Nanobody replacements against an Actinomadura luciferase domain-containing protein

The target was a luciferase domain-containing protein from Actinomadura, possibly a single domain of it: MADTAGENGGRLLEQVGSWPDVAVVRADCGLGSALAADGRQVLHLHGGDEAEFRLTRPVLERLGAALAGSGRVRVRPGGEWVAVRLDTDSDMALALSLTSVALKATTGTRAPSPCGALADVPG

The starting binder was a 116-residue nanobody: QVQLVESGGGLVQPRGSLRLSCAASGFTVNNFIISWYRQAPGKEREMVSTILPGVDSGNYSDSVKGRFTISRDNAKNTVYLHMNSLKPEDTAVYYCNAPVDPDGPWGQGTQVTVSS

In silico complex, binder last:
């Protein structure tokens, strides 16, 4: 059971939230916290044992197979977000690296796809 | 201060081989995704190869698969790109990148020229 995932998520956000030109905000899916840059949310934490990273389609075309083949990253068909469990120090290192990749993803991507969290009905 | 320094480029004949090095300081290479990119004159930078934290195998673009191998030497804090069966279209400036923070580091690049 991943009983410390919320603590590791908090540590991840504390570290990456100190980076330049980013902000910790409420996730736009309605569940939990997010890291945002330039008005775009690139990392979501929903209080569980996983972090989700918005990598965009062009990044996933280059890295998706390597990420999925590692056994460390869940890649949904057709999605722009990947999920990583936050259990080990190696997981945390991968999460830091993916945060940086997500921040570097171009703004040329059209409308963002929703993250993997349960989508709340607006309003 | 985090830094990446590429080296090992040069002029090589077609079907030749070359090993590029990406030496890191200020961070541990095995803790980050490390990628090689290349940029030929007048073209956009393209990904060549990537190696993930804690994984010894790499991923490759279709244009280099089977000819290039990425590897990591943790004792030297260095990532290598072993290039075999080189072709004139491999001519480019090669860069390594580690996403330690949103801005980098990127190396300064190393020129590879494959004579025609």
């Amino acid at each position: 059971m991943a009983d410390t995932a919320g603590e590791n998520g908090g540590r991840l956000l504390e570290q990456v939230g100190s980076w330049p030109d980013v902000a910790v905000v409420r996730a736009d899916c309605g569940l939990g916290s997010a890291l945002a840059a330039d008005g775009r949310q690139v990392l979501h934490l929903h209080g569980g044992d996983e972090a989700e990273f918005r990598l965009t389609r062009p990044v996933l075309e280059r890295l998706g197979a390597a990420l999925a083949g590692s056994g460390r990253v869940r890649v949904r068909p057709g999605g722009e977000w990947v999920a990583v469990r936050l259990d080990t120090d190696s997981d945390m290192a991968l999460a830091l690296s993916l945060t940086s990749v997500a921040l570097k993803a171009t703004t040329g991507t059209r409308a963002p796809s929703p993250c993997g969290a349960l989508a709340d009905v607006p309003g | 201060q985090v830094q990446l320094v590429e080296s090992g480029g040069g002029l090589v004949q077609p079907r030749g081989s070359l090993r590029l090095s990406c030496a890191a300081s200020g961070f541990t290479v095995n803790n980050f995704i490390i990628s090689w990119y290349r940029q030929a004159p007048g073209k956009e930078r393209e990904m060549v190869s990537t190696i993930l934290p804690g994984v010894d195998s790499g991923n490759y673009s279709d244009s280099v698969k089977g000819r290039f191998t990425i590897s990591r030497d943790n004792a030297k804090n260095t990532v290598y790109l072993h290039m075999n069966s080189l072709k004139p279209e491999d001519t480019a400036v090669y860069y390594c990148n580690a996403p330690v923070d949103p801005d980098g580091p990127w190396g300064q690049g190393t020129q590879v020229t494959v004579s025609s």

The site lay mainly on helical target residues within Glu61 to Ser70 and Ser90 to Lys104, along with the loop residues Trp19 and Pro20. All structures and binding outcomes were computed from modelled interfaces, and none was measured. Numbering runs sequentially along each chain, without an antibody scheme. Each mutant was made from the best design so far, called the template. The first template was the starting nanobody, which had no reliably modelled position on the target.

Mutant 1. The predicted outcome of Pro53Lys + Pro102Val was a loss of binding. These replacements removed prolines from CDR2 and CDR3, which may have loosened both loops. Neither design docked convincingly, so no contact explained the loss, and neither replacement could be blamed individually.

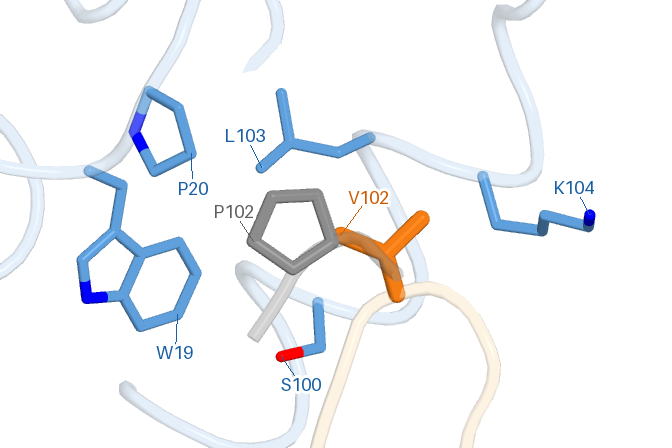
Pro102Val near target Trp19, Ser100 and Leu103, with the old side chain gray, the new one orange and target residues blue. In every panel, a dashed line is a polar contact in that particular model; the text counts only contacts that most of the models share.

Mutant 2. Asn31Met was expected to leave binding about the same. Exchanging a polar amide for a flexible, hydrophobic side chain in CDR1 left the nanobody's placement uncertain, and the replacement was not kept.

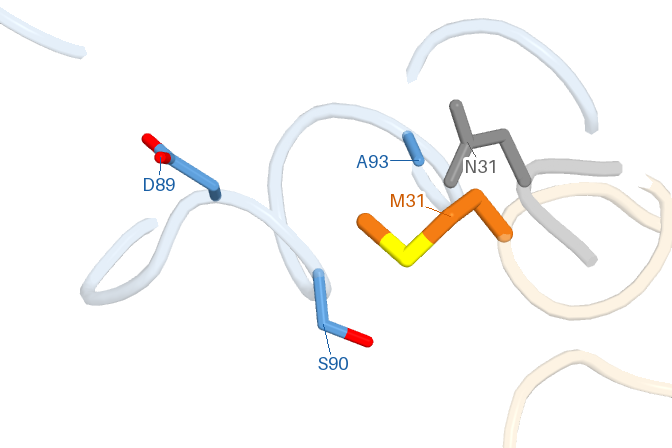
Asn31Met with target Asp89, Ser90 and Ala93.

Mutant 3. According to the model, Gly104Trp left binding essentially unaffected. Where the CDR3 glycine had no dependable placement, the new indole rested against the target's Lys104. Aromatic rings pack well along a lysine's aliphatic stem, but this contact brought no clear gain, and the template stayed.

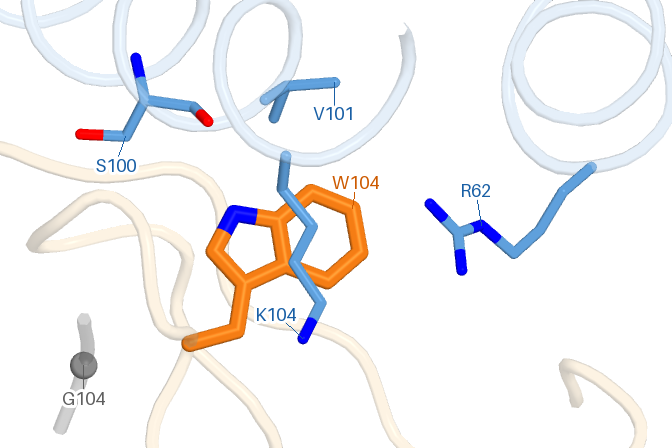
Gly104Trp with target Ser100, Val101 and Lys104.

Mutant 4. For Thr50Trp + Asp101Phe, the prediction was weaker binding than the template's. The pair put bulky aromatics in CDR2 and CDR3 and removed a negative charge. No trustworthy interface emerged, and the two effects could not be separated.

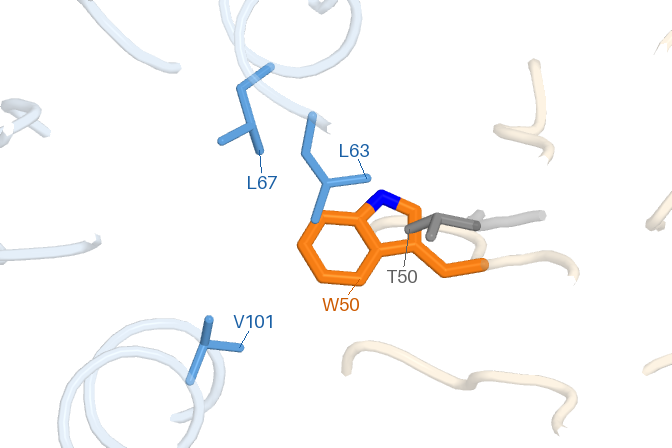
Thr50Trp with target Leu63, Leu67 and Val101.

Mutant 5. The computed effect of Ile33Glu on target engagement was a loss. A branched hydrocarbon in CDR1 became a carboxylate, which is costly to bury. That was only a possible cause, since neither design had a settled pose.

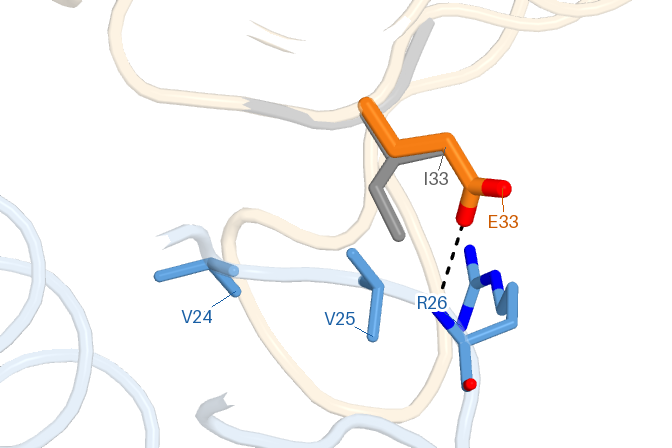
Ile33Glu with target Val24, Val25 and Arg26, the old binder laid onto the new pose.

Mutant 6. Leu52Gln was expected to weaken binding. It made this CDR2 side chain polar with little change in size, suggesting that hydrophobic character mattered here, though there were no reliable contacts to confirm it.

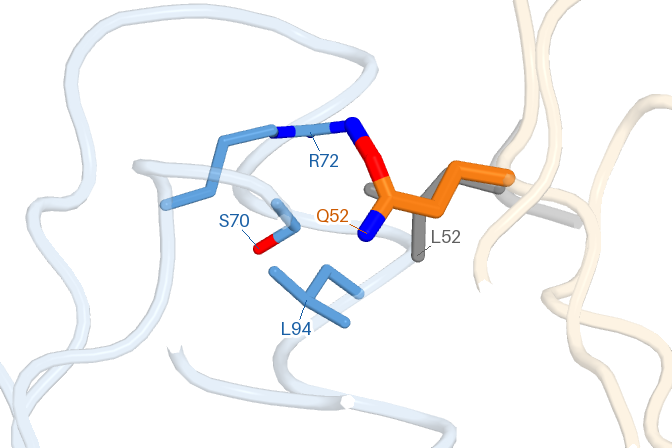
Leu52Gln with target Ser70, Arg72 and Leu94, the old binder laid onto the new pose.

Mutant 7. In the model, Asn31Leu made little difference to binding, and it was not kept. Docking remained unresolved. Together with methionine, leucine suggested that extra hydrophobic surface at this CDR1 position offered the template little.

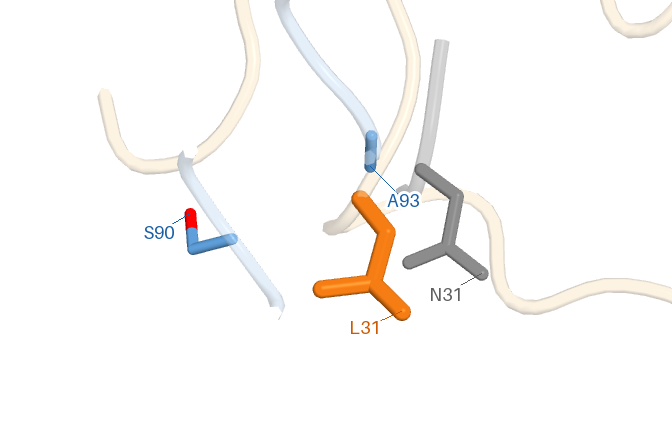
Asn31Leu with target Ser90 and Ala93.

Mutant 8. Pro53Arg drew a prediction of weaker binding. A compact ring that restrained the CDR2 backbone gave way to a long, charged chain, this time with no accompanying replacement. The pose remained too uncertain to show why it fared worse.

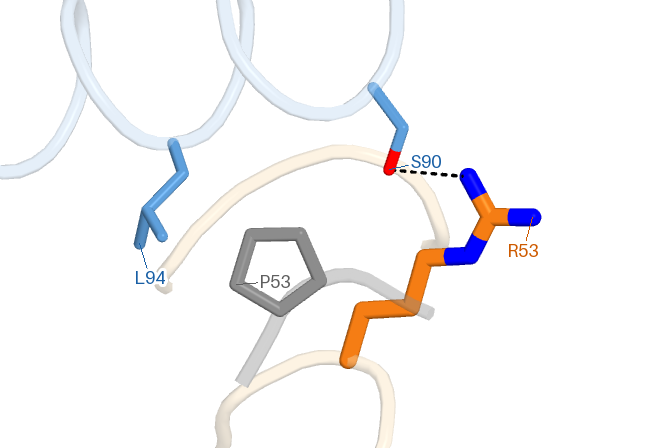
Pro53Arg with target Ser90 and Leu94.

Mutant 9. The predicted result of Pro53Tyr was a loss, again without a credible pose. Tyrosine is uncharged, so added charge could not account for every setback at this CDR2 position. Greater bulk or the missing proline ring fitted better.

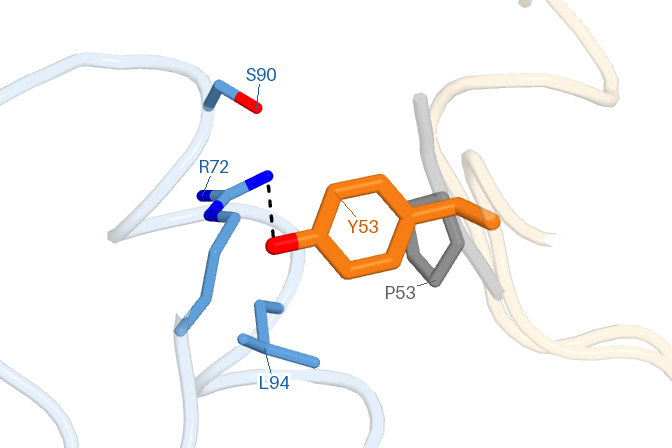
Pro53Tyr with target Arg72, Ser90 and Leu94.

Mutant 10. Ile33Phe was expected to reduce binding. There was no firm interface to inspect, but a hydrophobic ring had now lost at this CDR1 position just as a carboxylate had. Isoleucine's size and branching probably mattered as well as its nonpolar character.

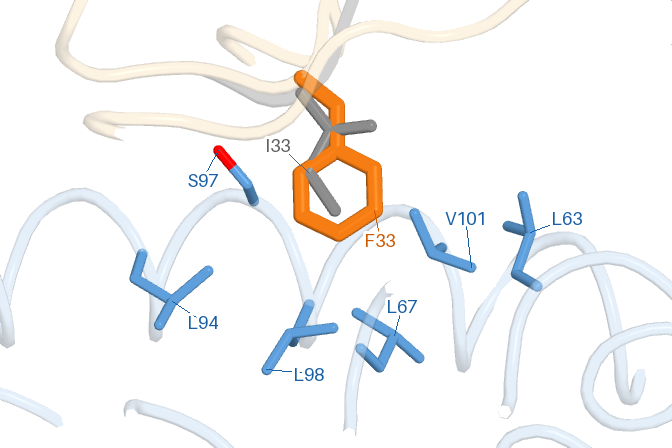
Ile33Phe with target Leu94, Ser97, Leu98 and Val101.

Mutant 11. According to the model, Leu52Tyr + Asp101His decreased binding. Both replacements introduced rings with polar groups, in CDR2 and CDR3 respectively. Placement stayed ambiguous, and the loss could not be assigned to either one.

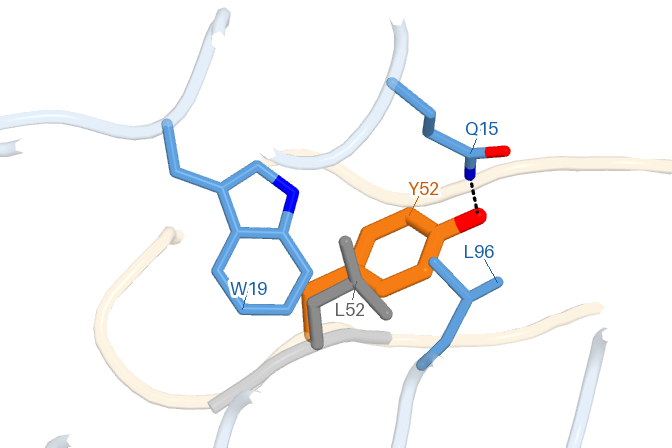
Leu52Tyr with target Gln15, Trp19 and Leu96, the old binder laid onto the new pose.

Mutant 12. For Gly58Thr, predicted binding was far stronger, and this mutant became the template. The nanobody now took a defined position on the target, yet the new CDR2 threonine only grazed target Ala66. So slight a contact hardly explained the gain. More plausibly, exchanging flexible glycine for a β-branched residue steadied CDR2 and helped its neighbours meet the target.

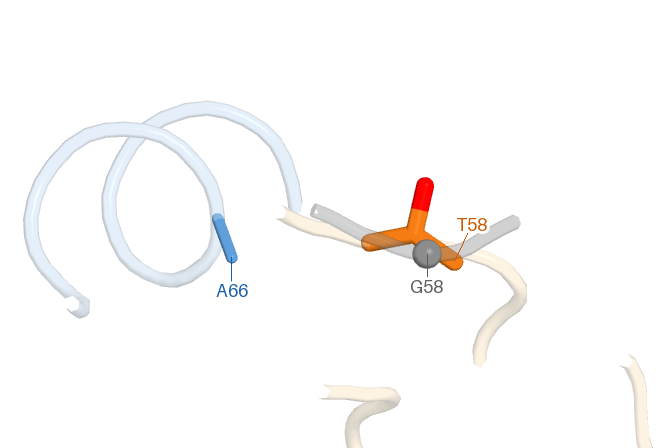
Gly58Thr with target Ala66.

Mutant 13. The computed outcome of Pro53Leu was a large loss of binding. In the template, the CDR2 proline packed against target Leu94, whereas with leucine the defined pose disappeared. Even an aliphatic substitute did not serve, suggesting that proline's compact shape or backbone restraint was what the earlier variants had also lacked.

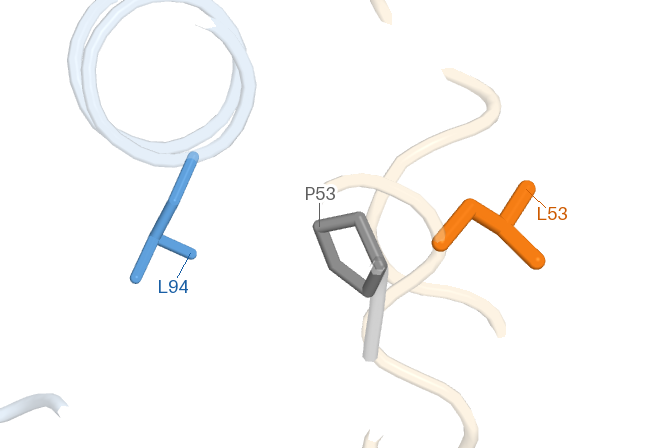
Pro53Leu with target Leu94.

Mutant 14. Gly54Arg was expected to weaken binding. The CDR2 glycine had only brushed target Ser90, while arginine packed against it. The fuller contact thus did not explain the result. The loop may have needed glycine's backbone freedom, or had little room for a side chain.

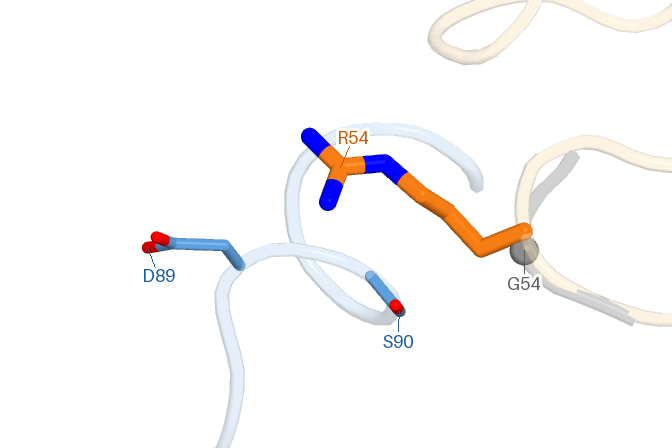
Gly54Arg with target Asp89 and Ser90.

Mutant 15. In the model, Asp101Met + Gly104Trp greatly increased binding, and both CDR3 replacements entered the template. Asp101 had made only glancing contact with target Ser100; methionine packed against both Ser100 and Trp19, a good match for a flexible, nonpolar chain. Gly104 had no consistent contact; tryptophan hydrogen-bonded to target Ser100 and lay against target Val101 and Lys104. Meanwhile, binder Pro102 lost its packing on target Leu103. Gly104Trp had been neutral alone, but on a template lacking Thr58, so the credit belonged to the pair.

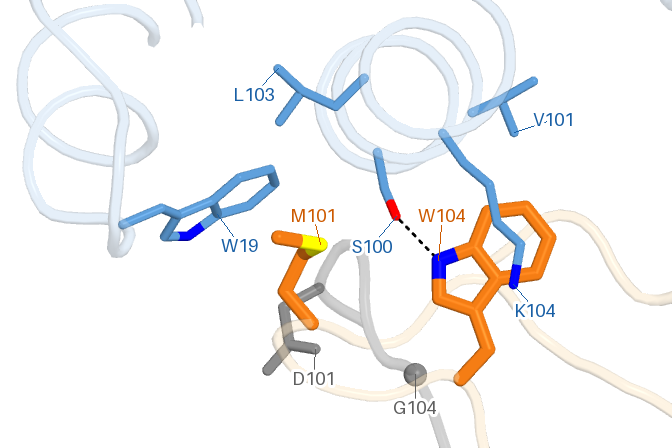
Asp101Met + Gly104Trp with target Trp19, Ser100, Val101, Leu103 and Lys104.

Mutant 16. For Gly54Pro + Ser57Thr, the prediction was far weaker binding than the template's. In CDR2, Gly54 had lightly touched target Ser90, while Ser57 had hydrogen-bonded to the backbone of target Ala66 and Ser70 and packed against Ser70. The mutant lost the defined pose. A second proline directly after Pro53 could have distorted the loop, or threonine's extra methyl could have crowded those hydrogen bonds; the pair did not distinguish these possibilities.

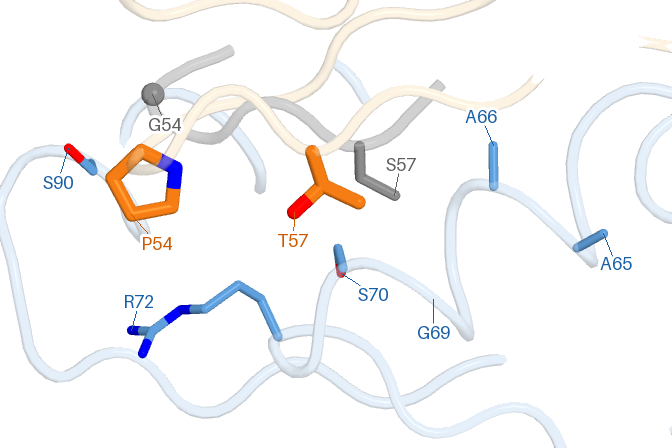
Gly54Pro + Ser57Thr with target Ala66, Ser70 and Ser90.

The best design was mutant 15, carrying Gly58Thr + Asp101Met + Gly104Trp, with a confidently modelled interface and far stronger predicted binding than the start: QVQLVESGGGLVQPRGSLRLSCAASGFTVNNFIISWYRQAPGKEREMVSTILPGVDSTNYSDSVKGRFTISRDNAKNTVYLHMNSLKPEDTAVYYCNAPVMPDWPWGQGTQVTVSS

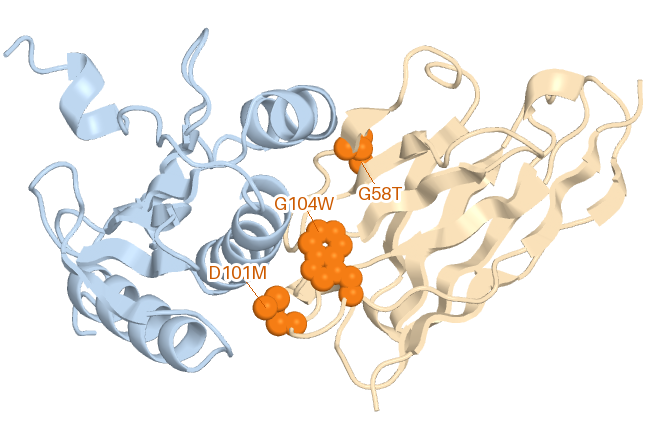
The whole final complex, with the target pale blue, the binder pale orange and the side chains that differ from the start as orange spheres.

For this target, the predictions favored compact hydrophobic side chains against the leucine-rich helical surface. Binder Ile33 packed on target Leu94, Ser97 and Leu98, with a backbone hydrogen bond to Ser97. Binder Leu52 met target Ala66 and Leu67, and binder Pro53 met Ala93 and Leu94. Binder Thr50 and framework Met47 extended the packing to target Leu63 and Arg62, respectively, though neither was tested alone.

Along the edge of that surface, the modelled interface used small polar side chains to reach the target's backbone: binder Ser57 to Ala66 and Ser70, and binder Asn59 to Arg62. Between them, threonine was strongly favored over glycine at binder position 58, probably for loop shape. In CDR3, Pro99 packed on target Ser97 and Val101 and made a backbone hydrogen bond to Ser100. The favored pair beside it was a flexible hydrophobe, Met101, against target Trp19, and a large aromatic, Trp104, able both to pack and to hydrogen-bond to target Ser100.

The predictions argued against replacing binder Pro53, putting a carboxylate or an aromatic at 33, glutamine at 52 or arginine at 54, and combining Pro54 with Thr57. Added hydrophobicity at binder position 31 brought no predicted benefit, although it was tried only before the nanobody had a defined pose.